Designing a minibinder against a histidine phosphatase family protein

A surface that mixes aromatic and aliphatic side chains with charged ones poses a chemical problem: a binder must cover the greasy parts without stranding polar groups away from water. Here the surface belonged to a histidine phosphatase family protein from Eubacteriales Family XIII. Incertae Sedis, and the binder was a three-helix protein of 73 residues. All structures were computer models, and all effects on binding were predicted from them rather than measured.

Target sequence: MHWRYCRLLSSDLRTGHPCKPYNWRNFNMNRILLIRHGSTPGNMQKRYIGITDEALSPEGMAQIRELSSELMSEQNYQNKQMDRIIVSPLKRAVQSAEILFPERLLITEDSLRETNFGIFEGKNAREISEDPLLQEKYSAWLDSMCQSPVPGGDSIEQFKEATCRAFLGQVSYLEEGESAAFVIHGGSIMAIMERFGFPHHDYYYYHVDNGKFIECLWDGTTLEITGGALCS

Starting binder sequence: MSIREQVKELVKKARKSLRMIYGDEFDDIIDEFEDIANDDDASDEELEELLEFLQELRDKLEDYFASVYTGDQ

This is the structural model for those sequences.
């Protein structure tokens, strides 16, 4: 097989790209951090954890403490002064926010919760494979790039719509030059960035790992990535 | 279904999946696979090699889509 194709089979399917650093000349925009909570025990076991309300694992807490060191470094001290901190109601997000922003007021936004994975909630691929009827539905779902409906779960389109409406509602409270941190989920970040990201990319382009973040500038209409994951 | 038809189906699927992740970054490579699939002079050995590669790519992309939701790789 030709060497130029080897990248398609590599374990790292994403590459970073150059980002514009934030600077003081953009003070009429809003600085936004989109932060994915740390890992839970279910995440460590490759389980689907949506509405299942797990706390952070010890590994997840360590991820968030490492993130805190990065975000609160001397050169990034302004992150201690975020004007608003919005959080998913789920334990893993609240705990992550408490580690990152100790003693700060957290604004809970119910519609920034993770999607409900329905019949897959709490299960991993092995447990799914032990039930042939469940495996059949799982195979079809994977074949749809995880976009088709899951019995007992959320519609992906309704999830995206609710998430984006909640994001717009929360940023509407920001005055020019104010900042916000969102401590939320992988699906929520992808939904927000697919809708508002500039230049536009499709949903999975915006995947970030547990305990990682995207820094953006919000101009009232679009989010432009300026730092964090997806930056080289 | 013929090897060629299987290859064409997997090329179409790969293009859709890769675009959802990378945008157009790999379009040139997928265009080359499509050209091979449409080339009446492509050998059976060439098509079989491409089929095997595309099957491996499909499996990798499905694992990636699952990993997006389950957590870190």
């Amino acid at each position: 097989m030709h060497w130029r194709y080897c990248r398609l089979l590599s374990s790292d399917l994403r590459t970073g790209h150059p980002c514009k650093p934030y600077n003081w000349r953009n003070f009429n925009m809003n600085r936004i951090l989109l932060i994915r909570h740390g890992s839970t025990p279910g995440n460590m076991q490759k389980r689907y954890i949506g509405i299942t309300d797990e706390a952070l694992s010890p590994e997840g807490m360590a991820q968030i403490r490492e993130l805190s060191s990065e975000l609160m470094s001397e050169q990034n001290y302004q992150n201690k002064q975020m004007d608003r901190i919005i959080v998913s109601p789920l334990k893993r997000a609240v705990q992550s926010a408490e580690i990152l922003f100790p003693e700060r007021l957290l604004i809970t936004e119910d519609s920034l919760r993770e999607t409900n994975f329905g019949i897959f909630e709490g299960k991993n691929a092995r447990e799914i494979s032990e039930d042939p009827l469940l495996q059949e539905k799982y195979s079809a779902w994977l074949d749809s790039m995880c976009q088709s409906p899951v019995p007992g779960g959320d519609s992906i389109e309704q999830f995206k719509e609710a998430t984006c409406r909640a994001f717009l509602g929360q940023v509407s409270y920001l005055e020019e030059g104010e900042s916000a941190a969102f401590v939320i989920h992988g699906g929520s970040i992808m939904a927000i960035m697919e809708r508002f990201g500039f230049p536009h990319h499709d949903y999975y382009y915006y995947h970030v790992d547990n305990g990682k973040f995207i820094e953006c500038l919000w101009d009232g209409t679009t989010l432009e990535i300026t730092g964090g994951a997806l930056c080289s | 279904m013929s090897i060629r038809e299987q290859v064409k189906e997997l090329v179409k699927k790969a293009r859709k999946s890769l675009r959802m992740i990378y945008g157009d970054e790999f379009d040139d490579i997928i265009d080359e696979f499509e050209d091979i699939a449409n080339d009446d002079d492509a050998s059976d050995e060439e098509l079989e090699e491409l089929l095997e590669f595309l099957q491996e790519l499909r499996d990798k992309l499905e694992d990636y889509f699952a990993s997006v939701y389950t957590g870190d790789q």

Each mutant was made from the reference, meaning the best binder so far, and compared with it. Mutations always refer to the binder.

The Glu62→Lys + Gly71→Ile mutant's affinity was estimated to be lower than that of the starting reference. On helix 3, Lys62 replaced a repulsion from target Asp143 with a salt bridge, while Ile71 in the tail settled against target Met44 and Lys46. However, binder Lys13 lost its own bridge to Asp143, and binder Glu25 its bridge to target Arg7. These losses may have outweighed the gains.

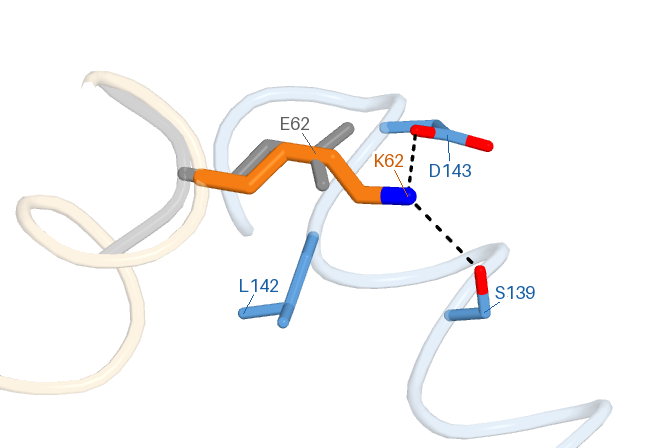
Glu62→Lys, with the old side chain gray, the new one orange, and target Ser139, Leu142 and Asp143 blue. Here and below, any dashes link polar atoms that lie close in one sampled model; only those that persist from model to model count as bonds in the text.

The predicted affinity conferred by Phe26→Tyr + Glu62→His exceeded that of the reference, and both mutations were carried forward. Tyr26 on helix 2 lay against target Arg7 and Leu8, as phenylalanine had. His62 kept the contact with target Leu142 and hydrogen-bonded to Asp143. Giving that carboxylate a partner in place of a like charge plausibly helped, although neither mutation was tested alone.

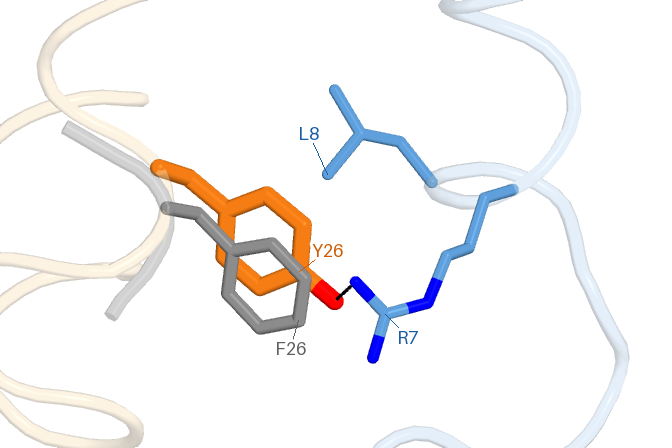
Phe26→Tyr beside target Arg7 and Leu8.

Lys16→His + Arg19→Glu produced modelled binding about equivalent to the reference's and was not kept. On helix 1, either side chain at position 16 rested on target Met145. Position 19 only grazed target Asp202, perhaps too lightly for a charge reversal to matter.

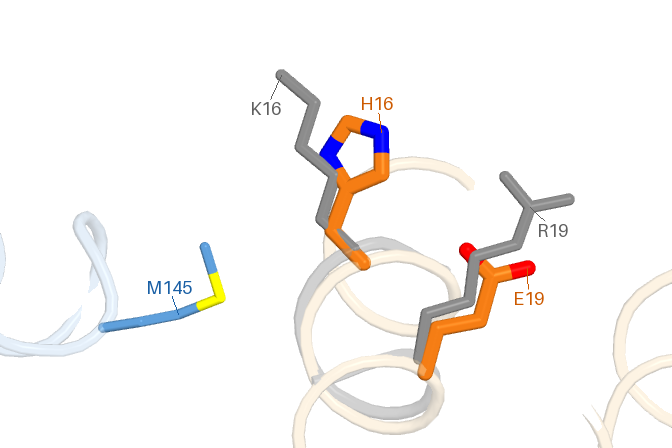
Lys16→His + Arg19→Glu with target Met145.

Carrying Tyr64→Phe + Ala66→Asp, the binder was essentially unchanged in predicted binding, so the reference stood. On helix 3, Phe64 traded a hydrogen bond to target His207 for packing against it and Tyr204. Asp66 hydrogen-bonded to target Tyr48 and Tyr138, which alanine had hardly reached. The cost of stripping water from aspartate may have offset those bonds.

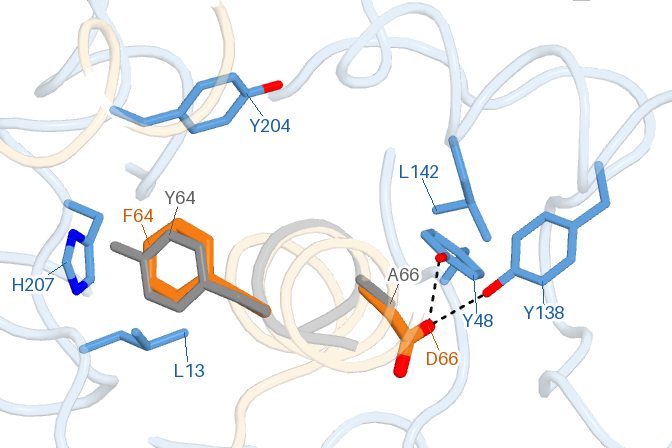
Tyr64→Phe + Ala66→Asp among target Tyr48, Tyr138, Tyr204 and His207.

For Arg58→Glu + Tyr69→Ala, the prediction was greatly weakened binding relative to the reference. Tyr69, near the end of helix 3, had nestled among target Tyr48, Phe117, Cys146 and Tyr204, hydrogen-bonding to the last. Alanine reached only target Tyr48 and Trp141. Meanwhile, Glu58 put a negative charge near target Asp143, which arginine had merely brushed. Either lost aromatic packing or new repulsion could explain the drop.

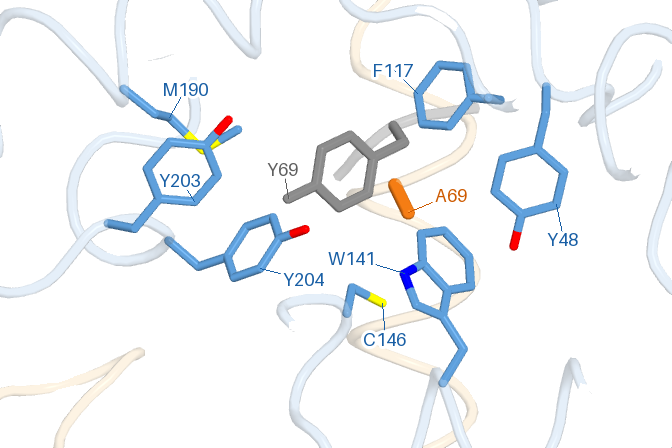
Tyr69→Ala among target Tyr48, Phe117, Trp141, Cys146 and Tyr204.

The His62→Val mutant's affinity was estimated to be far below the reference's. Valine still touched target Leu142 but could not hydrogen-bond to Asp143, and binder Tyr64 and Val68 lost hydrogen bonds to target His207 and Arg36. Nonpolar contact alone seemed insufficient here.

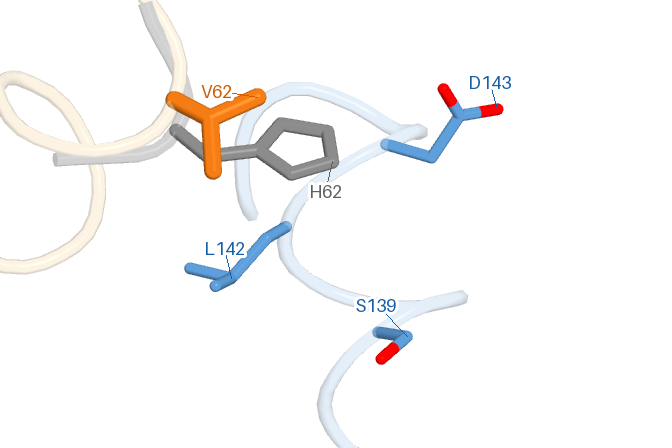
His62→Val beside target Ser139, Leu142 and Asp143.

The computed affinity conferred by Phe33→Trp + Ala66→Val roughly equalled that of the reference, which was retained. On helix 2, the larger ring contacted target Trp3 instead of Tyr5, and binder Glu32 lost its links to target Arg4 and Tyr5. Val66, like alanine, scarcely met the target. The exchanged contacts apparently balanced out.

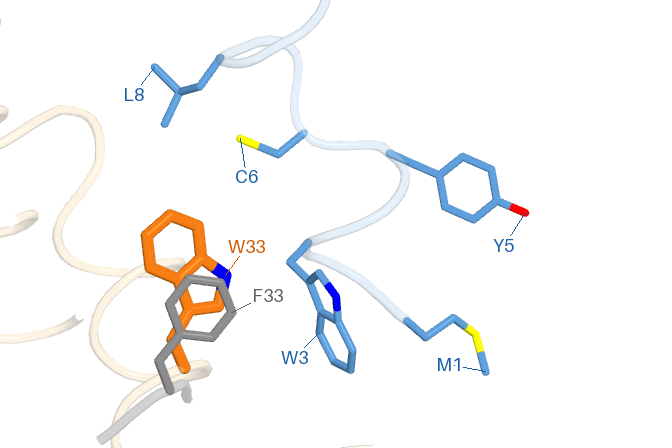
Phe33→Trp near target Trp3, Tyr5 and Leu8.

His62→Arg + Asp63→Asn produced looser predicted binding than the reference. Arg62 stayed against target Leu142 and turned the hydrogen bond to Asp143 into a salt bridge, while position 63 had no lasting contact in either form. Histidine may fit this spot better than a long, flexible cation, though the contacts alone did not explain the decline.

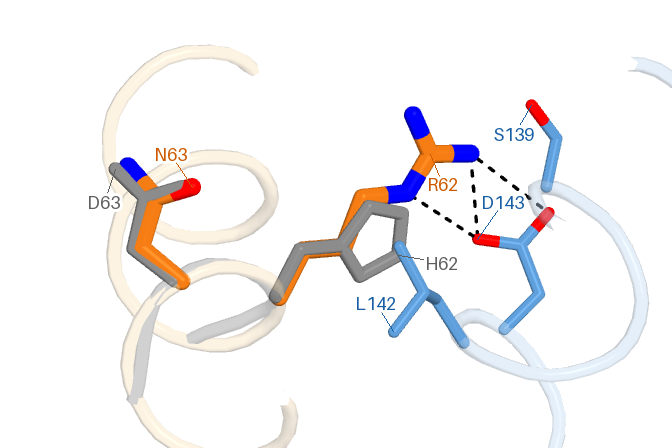
His62→Arg + Asp63→Asn with target Ser139, Leu142 and Asp143.

Carrying Lys13→Leu, the binder improved in predicted binding and became the reference. This helix 1 position gave up its salt bridge to target Asp143 and leaned against that residue instead, while binder Arg58 took over the bridge. Leucine may have added packing while making way for a better-placed cation. The gain came even though binder Tyr64 lost its hydrogen bond to target His207.

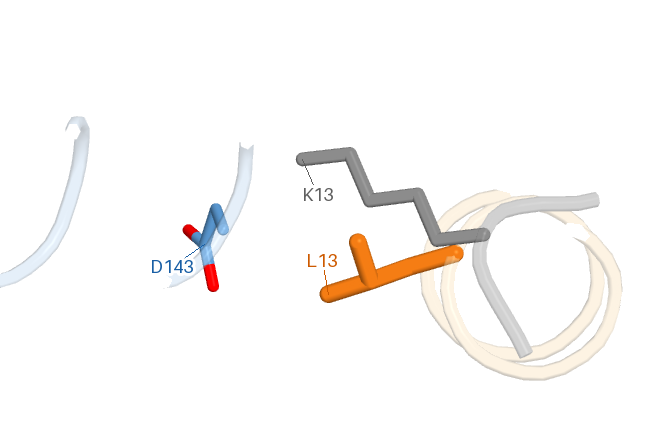
Lys13→Leu beside target Asp143.

For Glu56→Gln, the prediction was little change from the reference, and the mutation was dropped. Glutamate on helix 3 had touched target Leu9, whereas glutamine held no consistent contact, suggesting that this interaction contributed little.

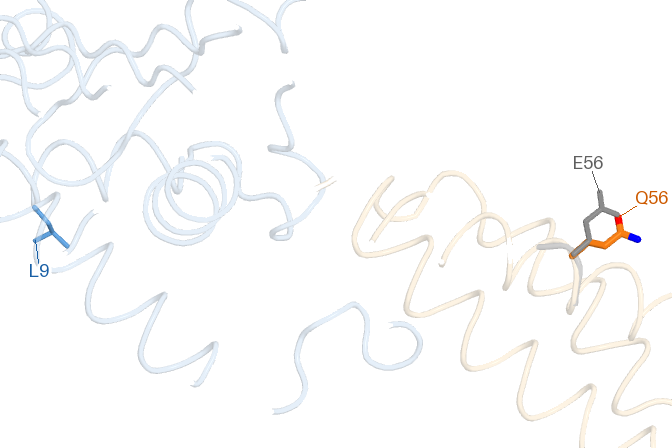
Glu56→Gln near target Leu9.

The Phe53→Leu mutant's affinity was estimated to be close to that of the reference, which stayed in place. The ring on helix 3 had spanned target Tyr5, Leu8 and Leu9, but leucine reached only Tyr5. Neighbouring binder residues may have covered the two leucines well enough.

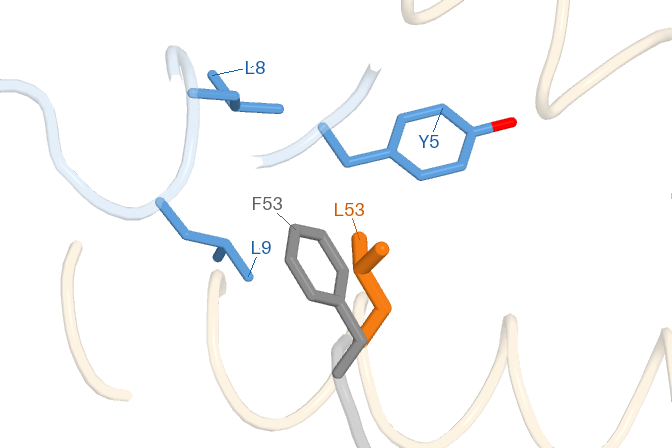
Phe53→Leu with target Tyr5, Leu8 and Leu9.

The modelled affinity conferred by Leu57→Ala about matched the reference's, and leucine was retained. Alanine, one turn further along helix 3, kept target Leu8 but lost Leu9. Binder Ile29 and Phe33 picked up contacts with target Trp3, possibly compensating.

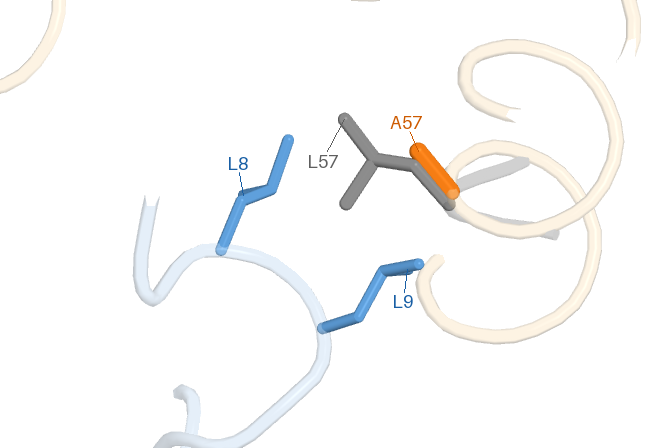
Leu57→Ala beside target Leu8 and Leu9.

Phe53→Val produced predicted binding comparable to the reference's and was not adopted. Valine maintained none of the ring's contacts with target Tyr5, Leu8 and Leu9. Together with the leucine mutant, this suggested that a residue can look well packed yet add little.

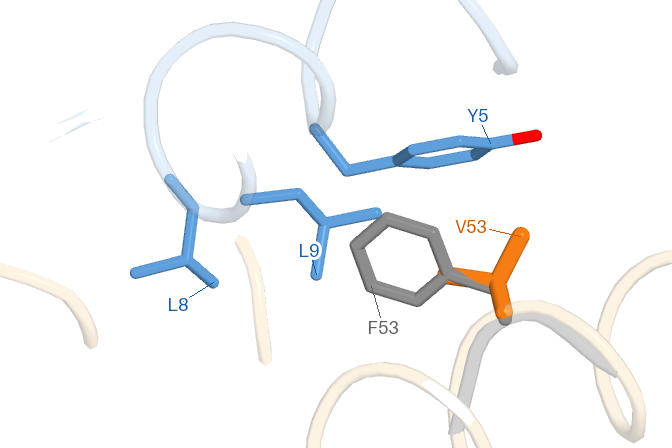
Phe53→Val with target Tyr5, Leu8 and Leu9.

Carrying Ile29→Leu + Gly71→Tyr, the binder was impaired in computed binding relative to the reference. Position 29 on helix 2 shifted from target Tyr5 to Cys6. Tyr71 lay against target Asn43, Met44 and Lys46, whereas glycine had only skimmed target Arg36 and Asn210. The tail may need glycine's flexibility, which would also fit the Ile71 mutant, but both replacements came with a second mutation.

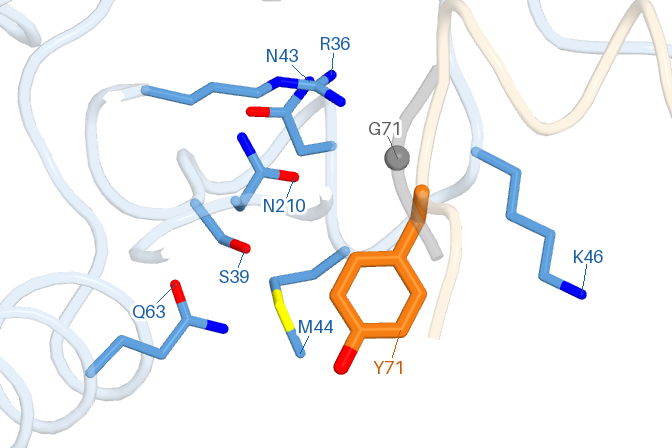
Gly71→Tyr among target Arg36, Asn43, Met44, Lys46 and Asn210.

For His62→Met, the prediction was much weaker binding than the reference's. Methionine made only glancing contact with target Leu142, Asp143 and Met145. Beyond the lost hydrogen bond, binder Leu13 and Arg58 both let go of Asp143, so histidine may have helped organize the whole cluster.

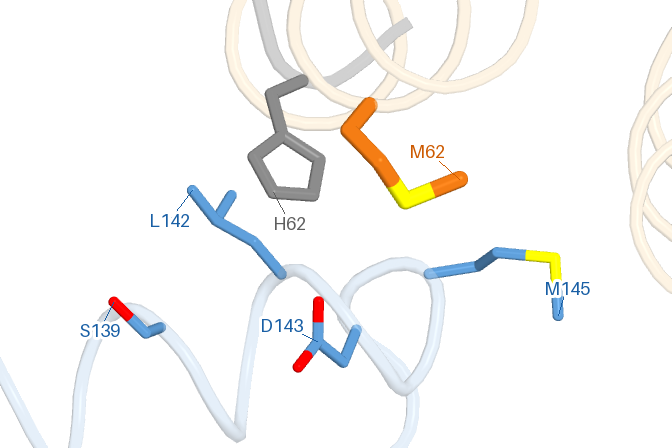
His62→Met near target Leu142, Asp143 and Met145.

The Arg58→Thr mutant's affinity was estimated to be far lower than that of the reference. Short, neutral threonine on helix 3 lost the salt bridge to target Asp143 and found no other stable contact. This single mutation supported the idea that the bridge mattered greatly once binder Lys13 was gone.

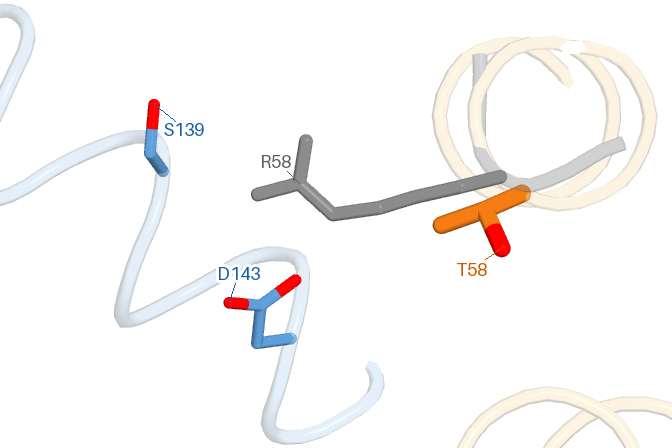
Arg58→Thr near target Ser139 and Asp143.

The predicted affinity conferred by Lys12→Glu + Tyr64→Phe surpassed the reference's, and both mutations were kept. Position 12 on helix 1 had no persistent target contact before or after. Phe64 preserved tyrosine's contact with target Leu13 and added Tyr204, to which binder Met20 gained a backbone hydrogen bond. Unlike in the earlier Phe64 mutant, the hydroxyl had no bond to target His207 left to lose, which may have made its removal worthwhile. The accompanying mutations also differed, however, so the credit could not be assigned.

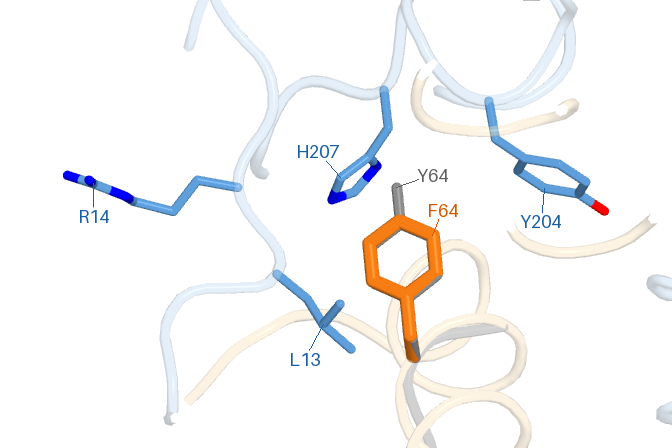
Tyr64→Phe among target Leu13, Arg14, Tyr204 and His207.

That mutant was the best design overall. It carried Lys12→Glu + Lys13→Leu + Phe26→Tyr + Glu62→His + Tyr64→Phe, had a confidently modelled interface, and was predicted to bind far better than the start.

Final binder sequence: MSIREQVKELVELARKSLRMIYGDEYDDIIDEFEDIANDDDASDEELEELLEFLQELRDKLHDFFASVYTGDQ

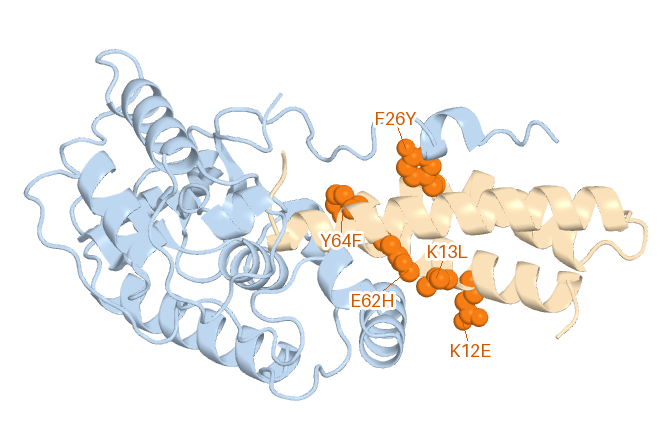
The final complex, with the target pale blue, the binder pale orange, and side chains that differ from the start as orange spheres.

The predictions favored, most clearly, a particular arrangement around target Asp143: binder Arg58 for a salt bridge, His62 for a hydrogen bond and Leu13 for packing. They argued against valine or methionine at 62 and threonine at 58. Less certainly, they disfavored acids at either position, long cations at 62 and bulky replacements for binder Gly71.

Around target Tyr204, the favored design kept binder Tyr69 in its aromatic pocket and placed phenylalanine at 64, supported by Met20, Phe65 and Val68, which were never varied. Binder Tyr26 packed against target Leu8 and, in the final model, hydrogen-bonded to Arg7, while binder positions 53 and 57 each tolerated smaller side chains. Overall, the predictions favored precise partners for the target's aspartate and preserved packing among its aromatic rings, with more latitude along its N-terminal helix.